Interviewer: The target is phosphopantetheine adenylyltransferase: MIVAICPGTFDPITNGHLDVIKRASRHFDRFIVGVAARADKLPLFDLQERVHMVKTATDCLPNVDVESFDTLLVEFAKSVGATAIVKGLRAISDFEYEFQMAQINQAMGEEIETFFMMASAEYTFVSSSAVREVASYGGSIRGLVPVEIERELADMFNRKFSSLEKGAV

The starting nanobody is: EVQLVESGGGLVQPGRSLTLSCAASGFTFSSYVMGWYRQAPGKQRELVAAIQGDAPYYADSVKGRFTISRDNAKNSIYLQMNSLRPEDTALYYCARLWSDWDDRSIVWGQGTQVTVSS

Modelled complex:
Amino acid sequence: MIVAICPGTFDPITNGHLDVIKRASRHFDRFIVGVAARADKLPLFDLQERVHMVKTATDCLPNVDVESFDTLLVEFAKSVGATAIVKGLRAISDFEYEFQMAQINQAMGEEIETFFMMASAEYTFVSSSAVREVASYGGSIRGLVPVEIERELADMFNRKFSSLEKGAV
Amino acid sequence: EVQLVESGGGLVQPGRSLTLSCAASGFTFSSYVMGWYRQAPGKQRELVAAIQGDAPYYADSVKGRFTISRDNAKNSIYLQMNSLRPEDTALYYCARLWSDWDDRSIVWGQGTQVTVSS
Repeated sequence: MIVAICPGTFDPITNGHLDVIKRASRHFDRFIVGVAARADKLPLFDLQERVHMVKTATDCLPNVDVESFDTLLVEFAKSVGATAIVKGLRAISDFEYEFQMAQINQAMGEEIETFFMMASAEYTFVSSSAVREVASYGGSIRGLVPVEIERELADMFNRKFSSLEKGAV
Repeated sequence: EVQLVESGGGLVQPGRSLTLSCAASGFTFSSYVMGWYRQAPGKQRELVAAIQGDAPYYADSVKGRFTISRDNAKNSIYLQMNSLRPEDTALYYCARLWSDWDDRSIVWGQGTQVTVSS
């Protein structure tokens, strides 16, 4: 039984993320999308909102589970019995840093391997920050996020950004 | 605010030892990969050692001579540097490492100078 994890903040999950999750999950017996409770920046959506959106987007994938974690990535991997970490890449410029991170992660356990999967060409420009930016100007998020969460996510953005506008002069 | 404060640098003779310390604040320390980088004059900053949980990683140039450790109760990491060589002379930086699909970041301390000279 080969178990992989796919970690991320998912603020929110995008079609770029879902593309990688779908393509990678076929190669493992169990594939766990790990939603990080902590992030380098304060997320726009809280942990429960992010977990909910990921679950909804991946519900159709039979071997995909969704779990949150607030520990080190490798501690989470061990807790769920994973021997593979899958990360998506959109740009070659990210590779040097991710290679260093992969080496650090491998030092914690000789059985943990990091796999990189490049985003499909149609999703090269789709990122969580791009989605948040488009939504902040009232733009359509159609085609950027999974169809299963599109309406709910649009409503959530409207509430978030309407609240910010109340504070503006 | 995330802060990393290094200490323990100095001038030492070749073959001697030093211990560097880094005190961290402003984040949940135990949840991050922490590391030591160094930058020698005219060279790029390079990873020296890192620690994730209790598992250390070392660059080949320091393996067997340097030991990284962490104390989660004190929000601190340490670098024990033994058998120091002139080529270990550099500005040493404490770092907090973060990686996400959309964002990668390193938070740096101000650095502490280590000089190995006769």

Designer: All structures and binding outcomes here are computed rather than measured.

Interviewer: Numbering the nanobody sequentially, what does Y57F+W101Y do?

Designer: The predicted effect is strongly negative. Originally, binder Tyr57 in CDR2 rests on a target helix, while Trp101 in CDR3 nestles among target Cys6, His17, Val20 and Gly88 and hydrogen-bonds to Pro7's backbone. The variant cannot be placed reliably, and neither mutation can be singled out.

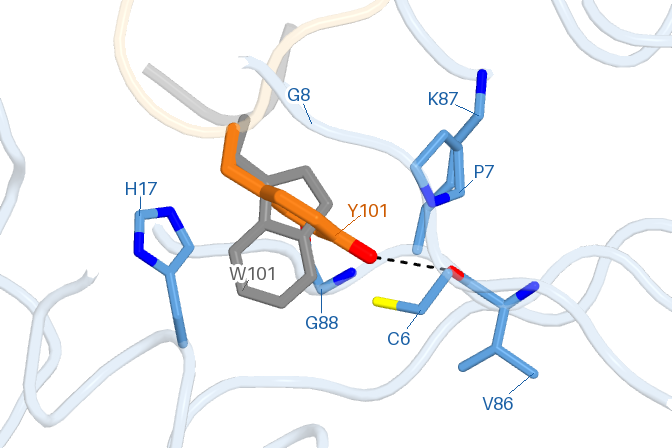
W101Y near target Cys6, Pro7 and His17, with the old side chain gray, the new orange and target residues blue. In every panel, a dashed line is a polar contact in that particular model; the description keeps to bonds found in a majority of the models.

Interviewer: What about Y57W+W98S?

Designer: It is a far better predicted binder and becomes the incumbent. Binder Trp57 still covers target Gln103 and Ile104. Binder Ser98 gives up contact with target Ala36, Arg38 and Asp40 but keeps its backbone hydrogen bond to Tyr97. Less bulk may let CDR3 settle, though either mutation could be responsible.

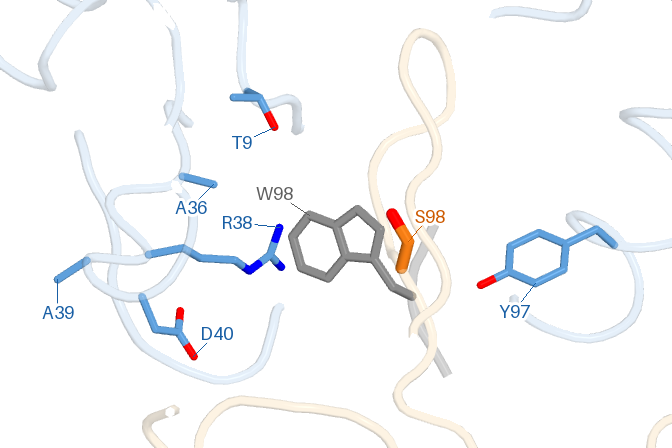
W98S near target Ala36, Arg38, Asp40 and Tyr97.

Interviewer: And S31H+V33M, in CDR1?

Designer: That variant is inferior by the score. Histidine preserves serine's hydrogen bond to the target's Asp70 backbone, and methionine presses against Met101 and Ile104, which valine only grazes. These contacts don't explain the decline.

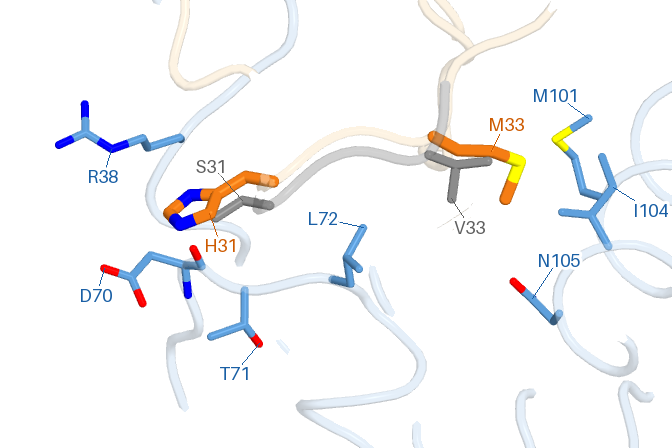
S31H+V33M near target Asp70, Met101 and Ile104.

Interviewer: How does V33I+D100S fare?

Designer: It is a poorer predicted binder. Isoleucine reaches target Ile104. Binder Asp100 hydrogen-bonds to both the side chain and backbone of target Thr9, whereas serine keeps only the side-chain bond, possibly loosening CDR3.

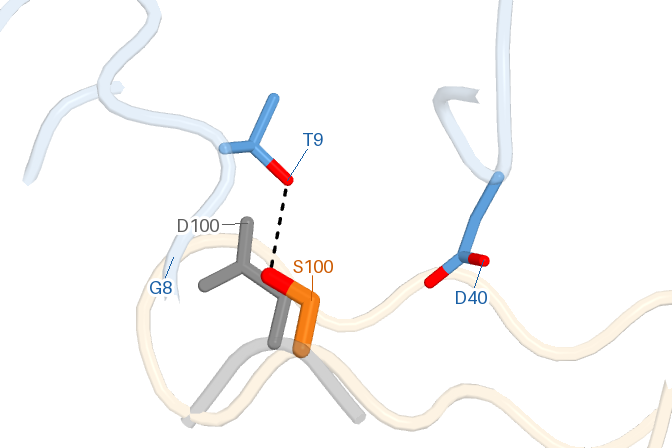
D100S near target Gly8, Thr9 and Asp40.

Interviewer: What happens with S31I+W57V?

Designer: The predicted effect is strongly negative. Binder Ile31 trades the bond to target Asp70 for contact with Thr71, and the smaller valine keeps target Ile104 but exchanges Gln103 for Ala107. Elsewhere, binder Asp103 loses its salt bridge to target Arg132.

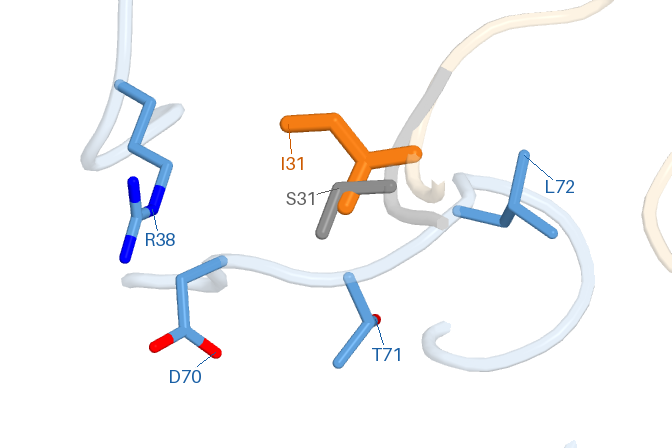
S31I near target Asp70 and Thr71.

Interviewer: And S31D+D100G?

Designer: By the score it is far inferior, with no dependable pose. Plausibly, the new aspartate repels target Asp70, while glycine removes the side chain beside target Thr9 and makes CDR3 floppier.

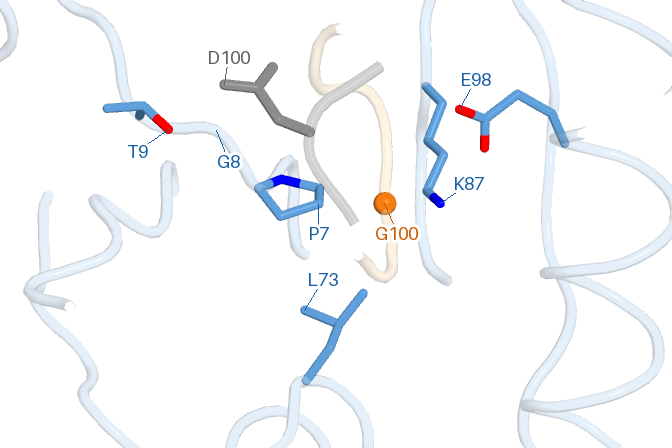
D100G, laid onto the earlier design's pose, near target Gly8 and Thr9.

Interviewer: What about D100N+W101D?

Designer: That gives a much poorer predicted binder. Asparagine leaves target Thr9 for Phe69, and aspartate makes no lasting contact in place of tryptophan's. A small, charged group probably suits that largely nonpolar pocket badly.

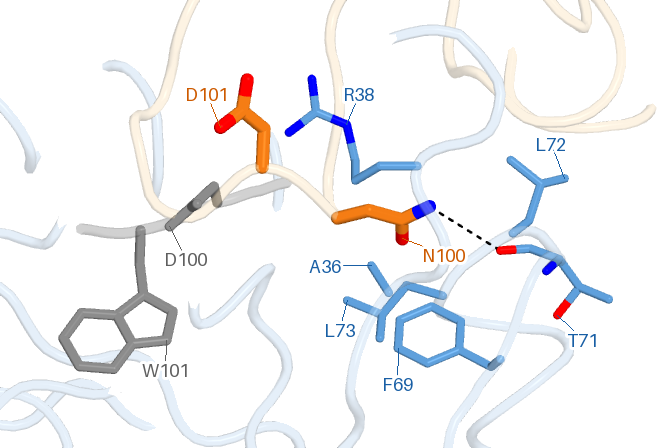
D100N+W101D, with the old binder laid onto the new pose, near target Ala36, Phe69 and Leu73.

Interviewer: How does Q52V+D103W compare?

Designer: It is far inferior by the score. Binder Val52 in CDR2 touches target Ile104 and Met108 but loses glutamine's hydrogen bond to Asn105. In CDR3, Trp103 forfeits the salt bridge to target Arg132 and merely brushes Lys41 and Arg90. Its neighbours also lose salt bridges to target Arg90 and Glu98, suggesting a disturbed charge network.

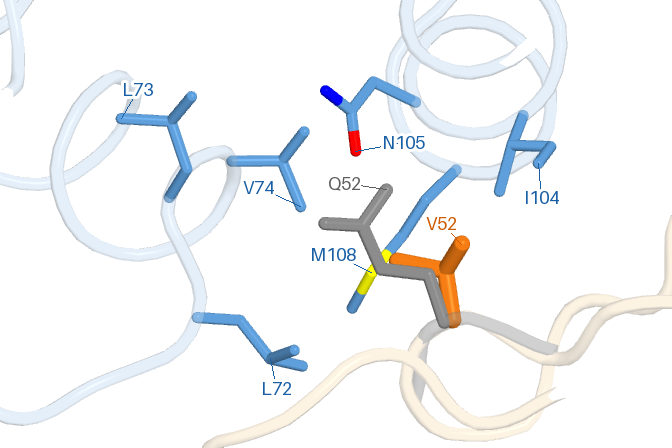
Q52V near target Ile104, Asn105 and Met108.

Interviewer: And D102K alone?

Designer: The predicted effect is large and negative, and no trustworthy pose emerges. The incumbent's Asp102 pairs with target Arg90 and hydrogen-bonds to His17 and Ser128. Lysine reverses the charge at a site that apparently prefers an anion.

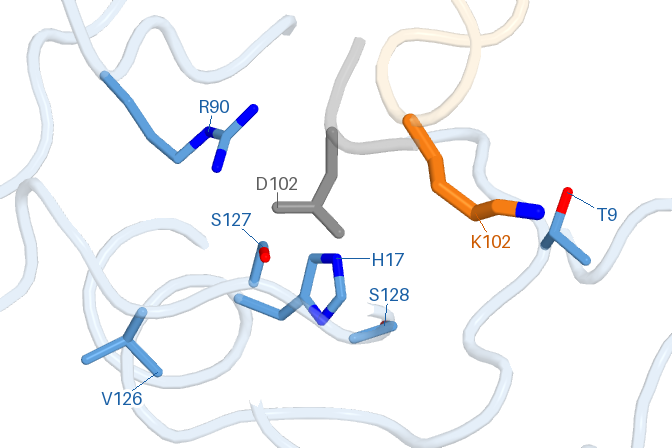
D102K near target His17, Arg90 and Ser128.

Interviewer: What does F27H do?

Designer: The predicted effect is about neutral, so the incumbent stays. Neither ring at this CDR1 position consistently touches the target, which may explain the tolerance.

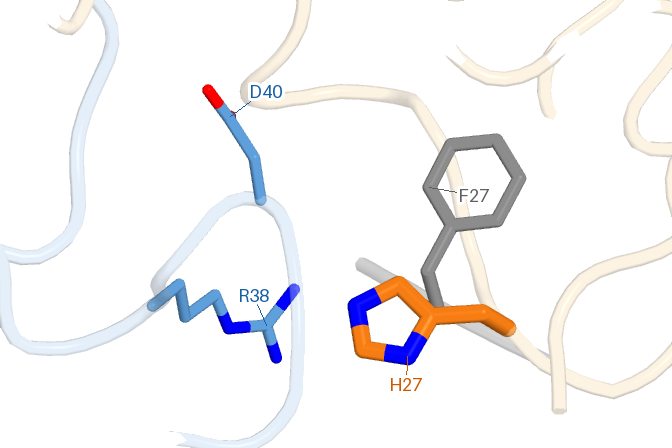
F27H near target Arg38 and Asp40.

Interviewer: And W101F?

Designer: It is a much poorer predicted binder. Phenylalanine contacts target Pro7, Gly8 and Lys87 but misses Cys6, His17 and Val20, and has no ring NH to donate to Pro7's backbone. With tyrosine and aspartate also in losing variants, this single mutation suggests that tryptophan's size and hydrogen bonding matter.

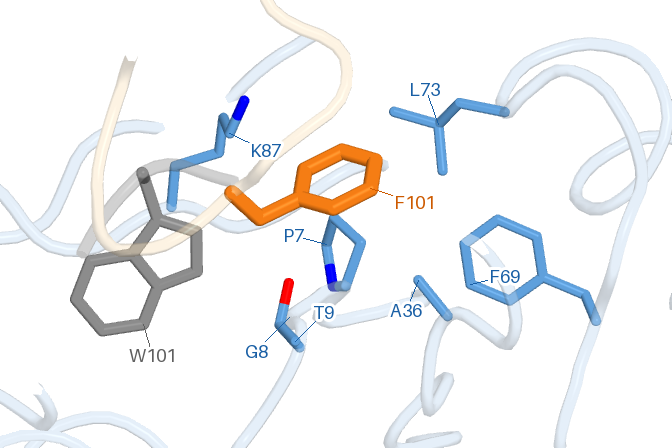
W101F near target Pro7, Gly8 and Lys87.

Interviewer: What happens with S31R+S99Y?

Designer: Superior by the score, it becomes the incumbent. Binder Arg31 keeps the bond to target Asp70's backbone and adds a salt bridge to its carboxylate. Where serine hardly reaches the target, binder Tyr99 lies against Pro7, Ala36, Phe69 and Leu73, and its backbone bonds to target Lys87. Charge pairing, filling nonpolar space or both could account for the gain.

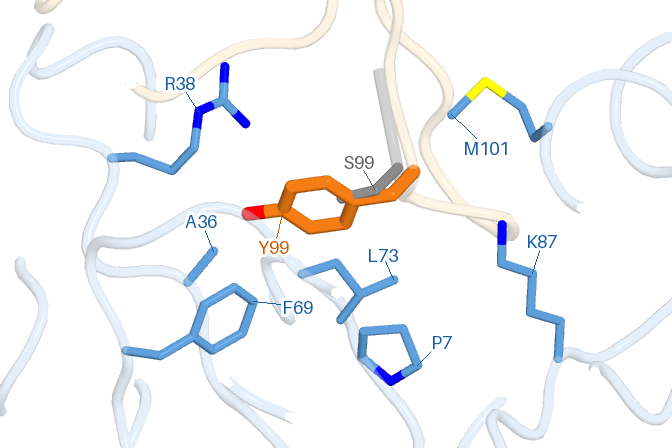
S99Y near target Pro7, Ala36, Phe69 and Leu73.

Interviewer: How about F27R+P56W?

Designer: The predicted effect is negative. In this incumbent, binder Phe27 leans on target Asp40. Arginine loses that contact and sits near target Arg38, probably causing repulsion. In CDR2, tryptophan only skims target Ala107, as proline does.

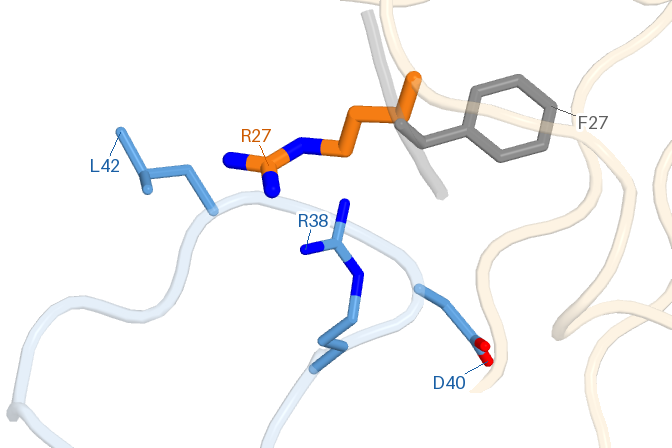
F27R near target Arg38, Asp40 and Leu42.

Interviewer: And Q52G?

Designer: The predicted effect is positive, making this the incumbent. Glycine surrenders glutamine's close fit against target Leu72, Val74 and Met108, and its hydrogen bonds to Ile104 and Asn105. However, binder Ala55, Arg96 and Tyr99 gain contact with target Ala107, Asp40 and Gly8, respectively. Removing the side chain may let the loops seat better.

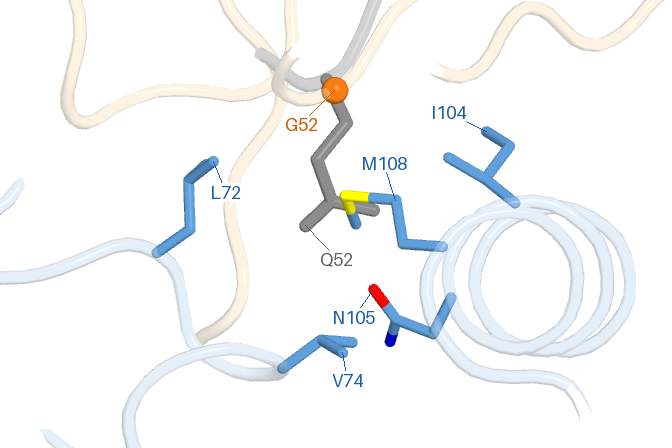
Q52G near target Leu72, Asn105 and Met108.

Interviewer: What does D102Q+I106W do?

Designer: It makes a poorer predicted binder. Glutamine hydrogen-bonds to target Thr14, His17 and nearby backbone but cannot form the Arg90 salt bridge. Tryptophan meets target Tyr97, as isoleucine does. The missing charge is the likelier cause, consistent with D102K.

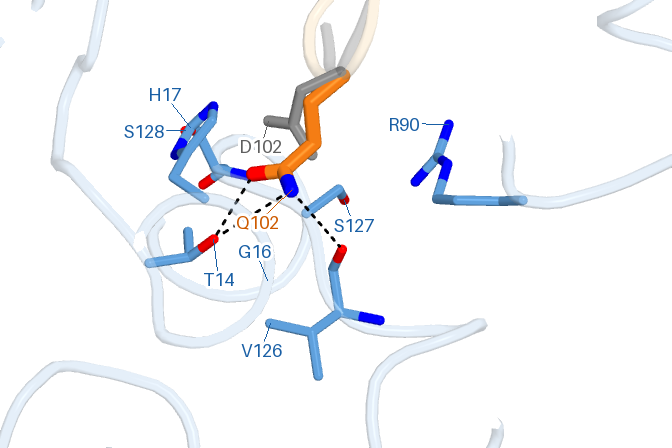
D102Q near target Thr14, His17 and Arg90.

Interviewer: And S30V+R96Y?

Designer: This variant is far inferior by the score. Binder position 30 offers little contact either way. At the base of CDR3, Arg96 lies against target Asp40 and bonds to its backbone, whereas tyrosine scarcely reaches it. Binder Asp102 also loses its salt bridge to target Arg90, and both losses may contribute.

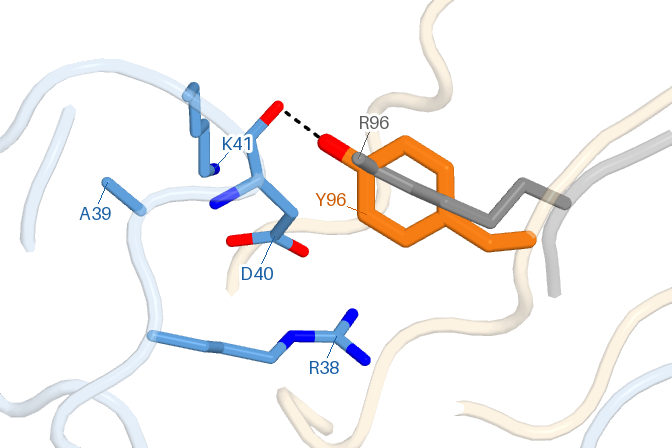
R96Y near target Arg38 and Asp40.

Interviewer: How does D103P fare?

Designer: Its predicted effect is negative. Aspartate touches target Ser128 and pairs with Arg132, while proline lies against target Asp94 and Tyr97 instead. The new packing apparently fails to offset the lost charge pair, and proline may also reshape the loop.

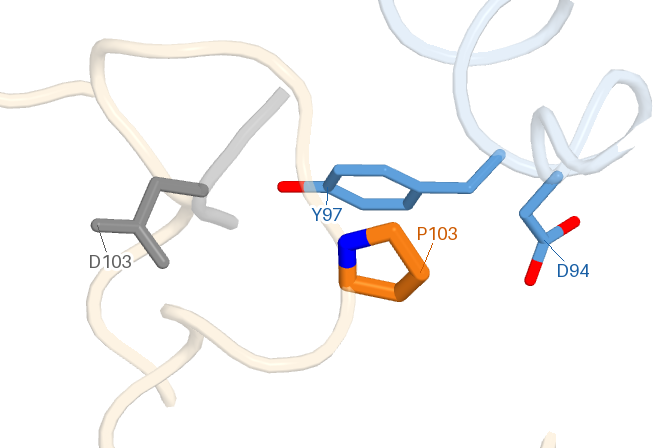
D103P, with the old binder laid onto the new pose, near target Asp94 and Tyr97.

Interviewer: Which design is best overall?

Designer: The one carrying S31R+Q52G+Y57W+W98S+S99Y, a far better predicted binder than the start, with a confidently modelled interface: EVQLVESGGGLVQPGRSLTLSCAASGFTFSRYVMGWYRQAPGKQRELVAAIGGDAPWYADSVKGRFTISRDNAKNSIYLQMNSLRPEDTALYYCARLSYDWDDRSIVWGQGTQVTVSS

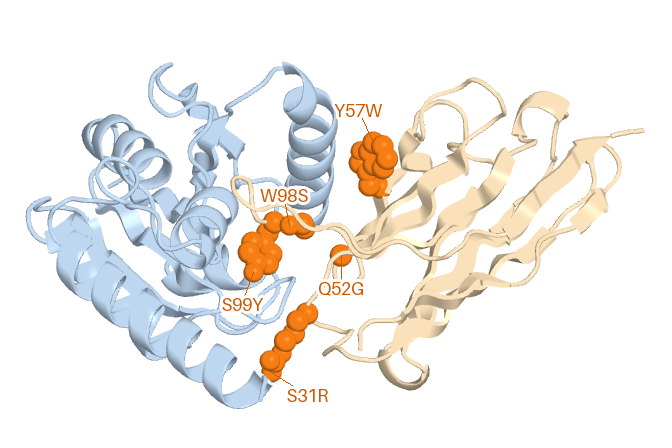
The final complex, with the target pale blue, the binder pale orange and side chains differing from the start as orange spheres.

Interviewer: What does this target want from a binder?

Designer: The predictions favor an interface carried by CDR3. Binder Trp101 fills the pocket by target Cys6, His17 and Val20. Around it, binder Asp100 hydrogen-bonds to target Thr9, while binder Asp102 and Asp103 pair with target Arg90 and Arg132. Binder Arg96 holds target Asp40, and binder Arg104, never mutated, bridges to target Asp94 and Glu98.

They also favor glycine at binder position 52 and, with evidence only as pairs, bulky Trp57 with small Ser98, and cationic Arg31 with aromatic Tyr99. They argue against shrinking Trp101, removing or reversing CDR3's negative charges, and placing like charges beside target Arg38 or Asp70.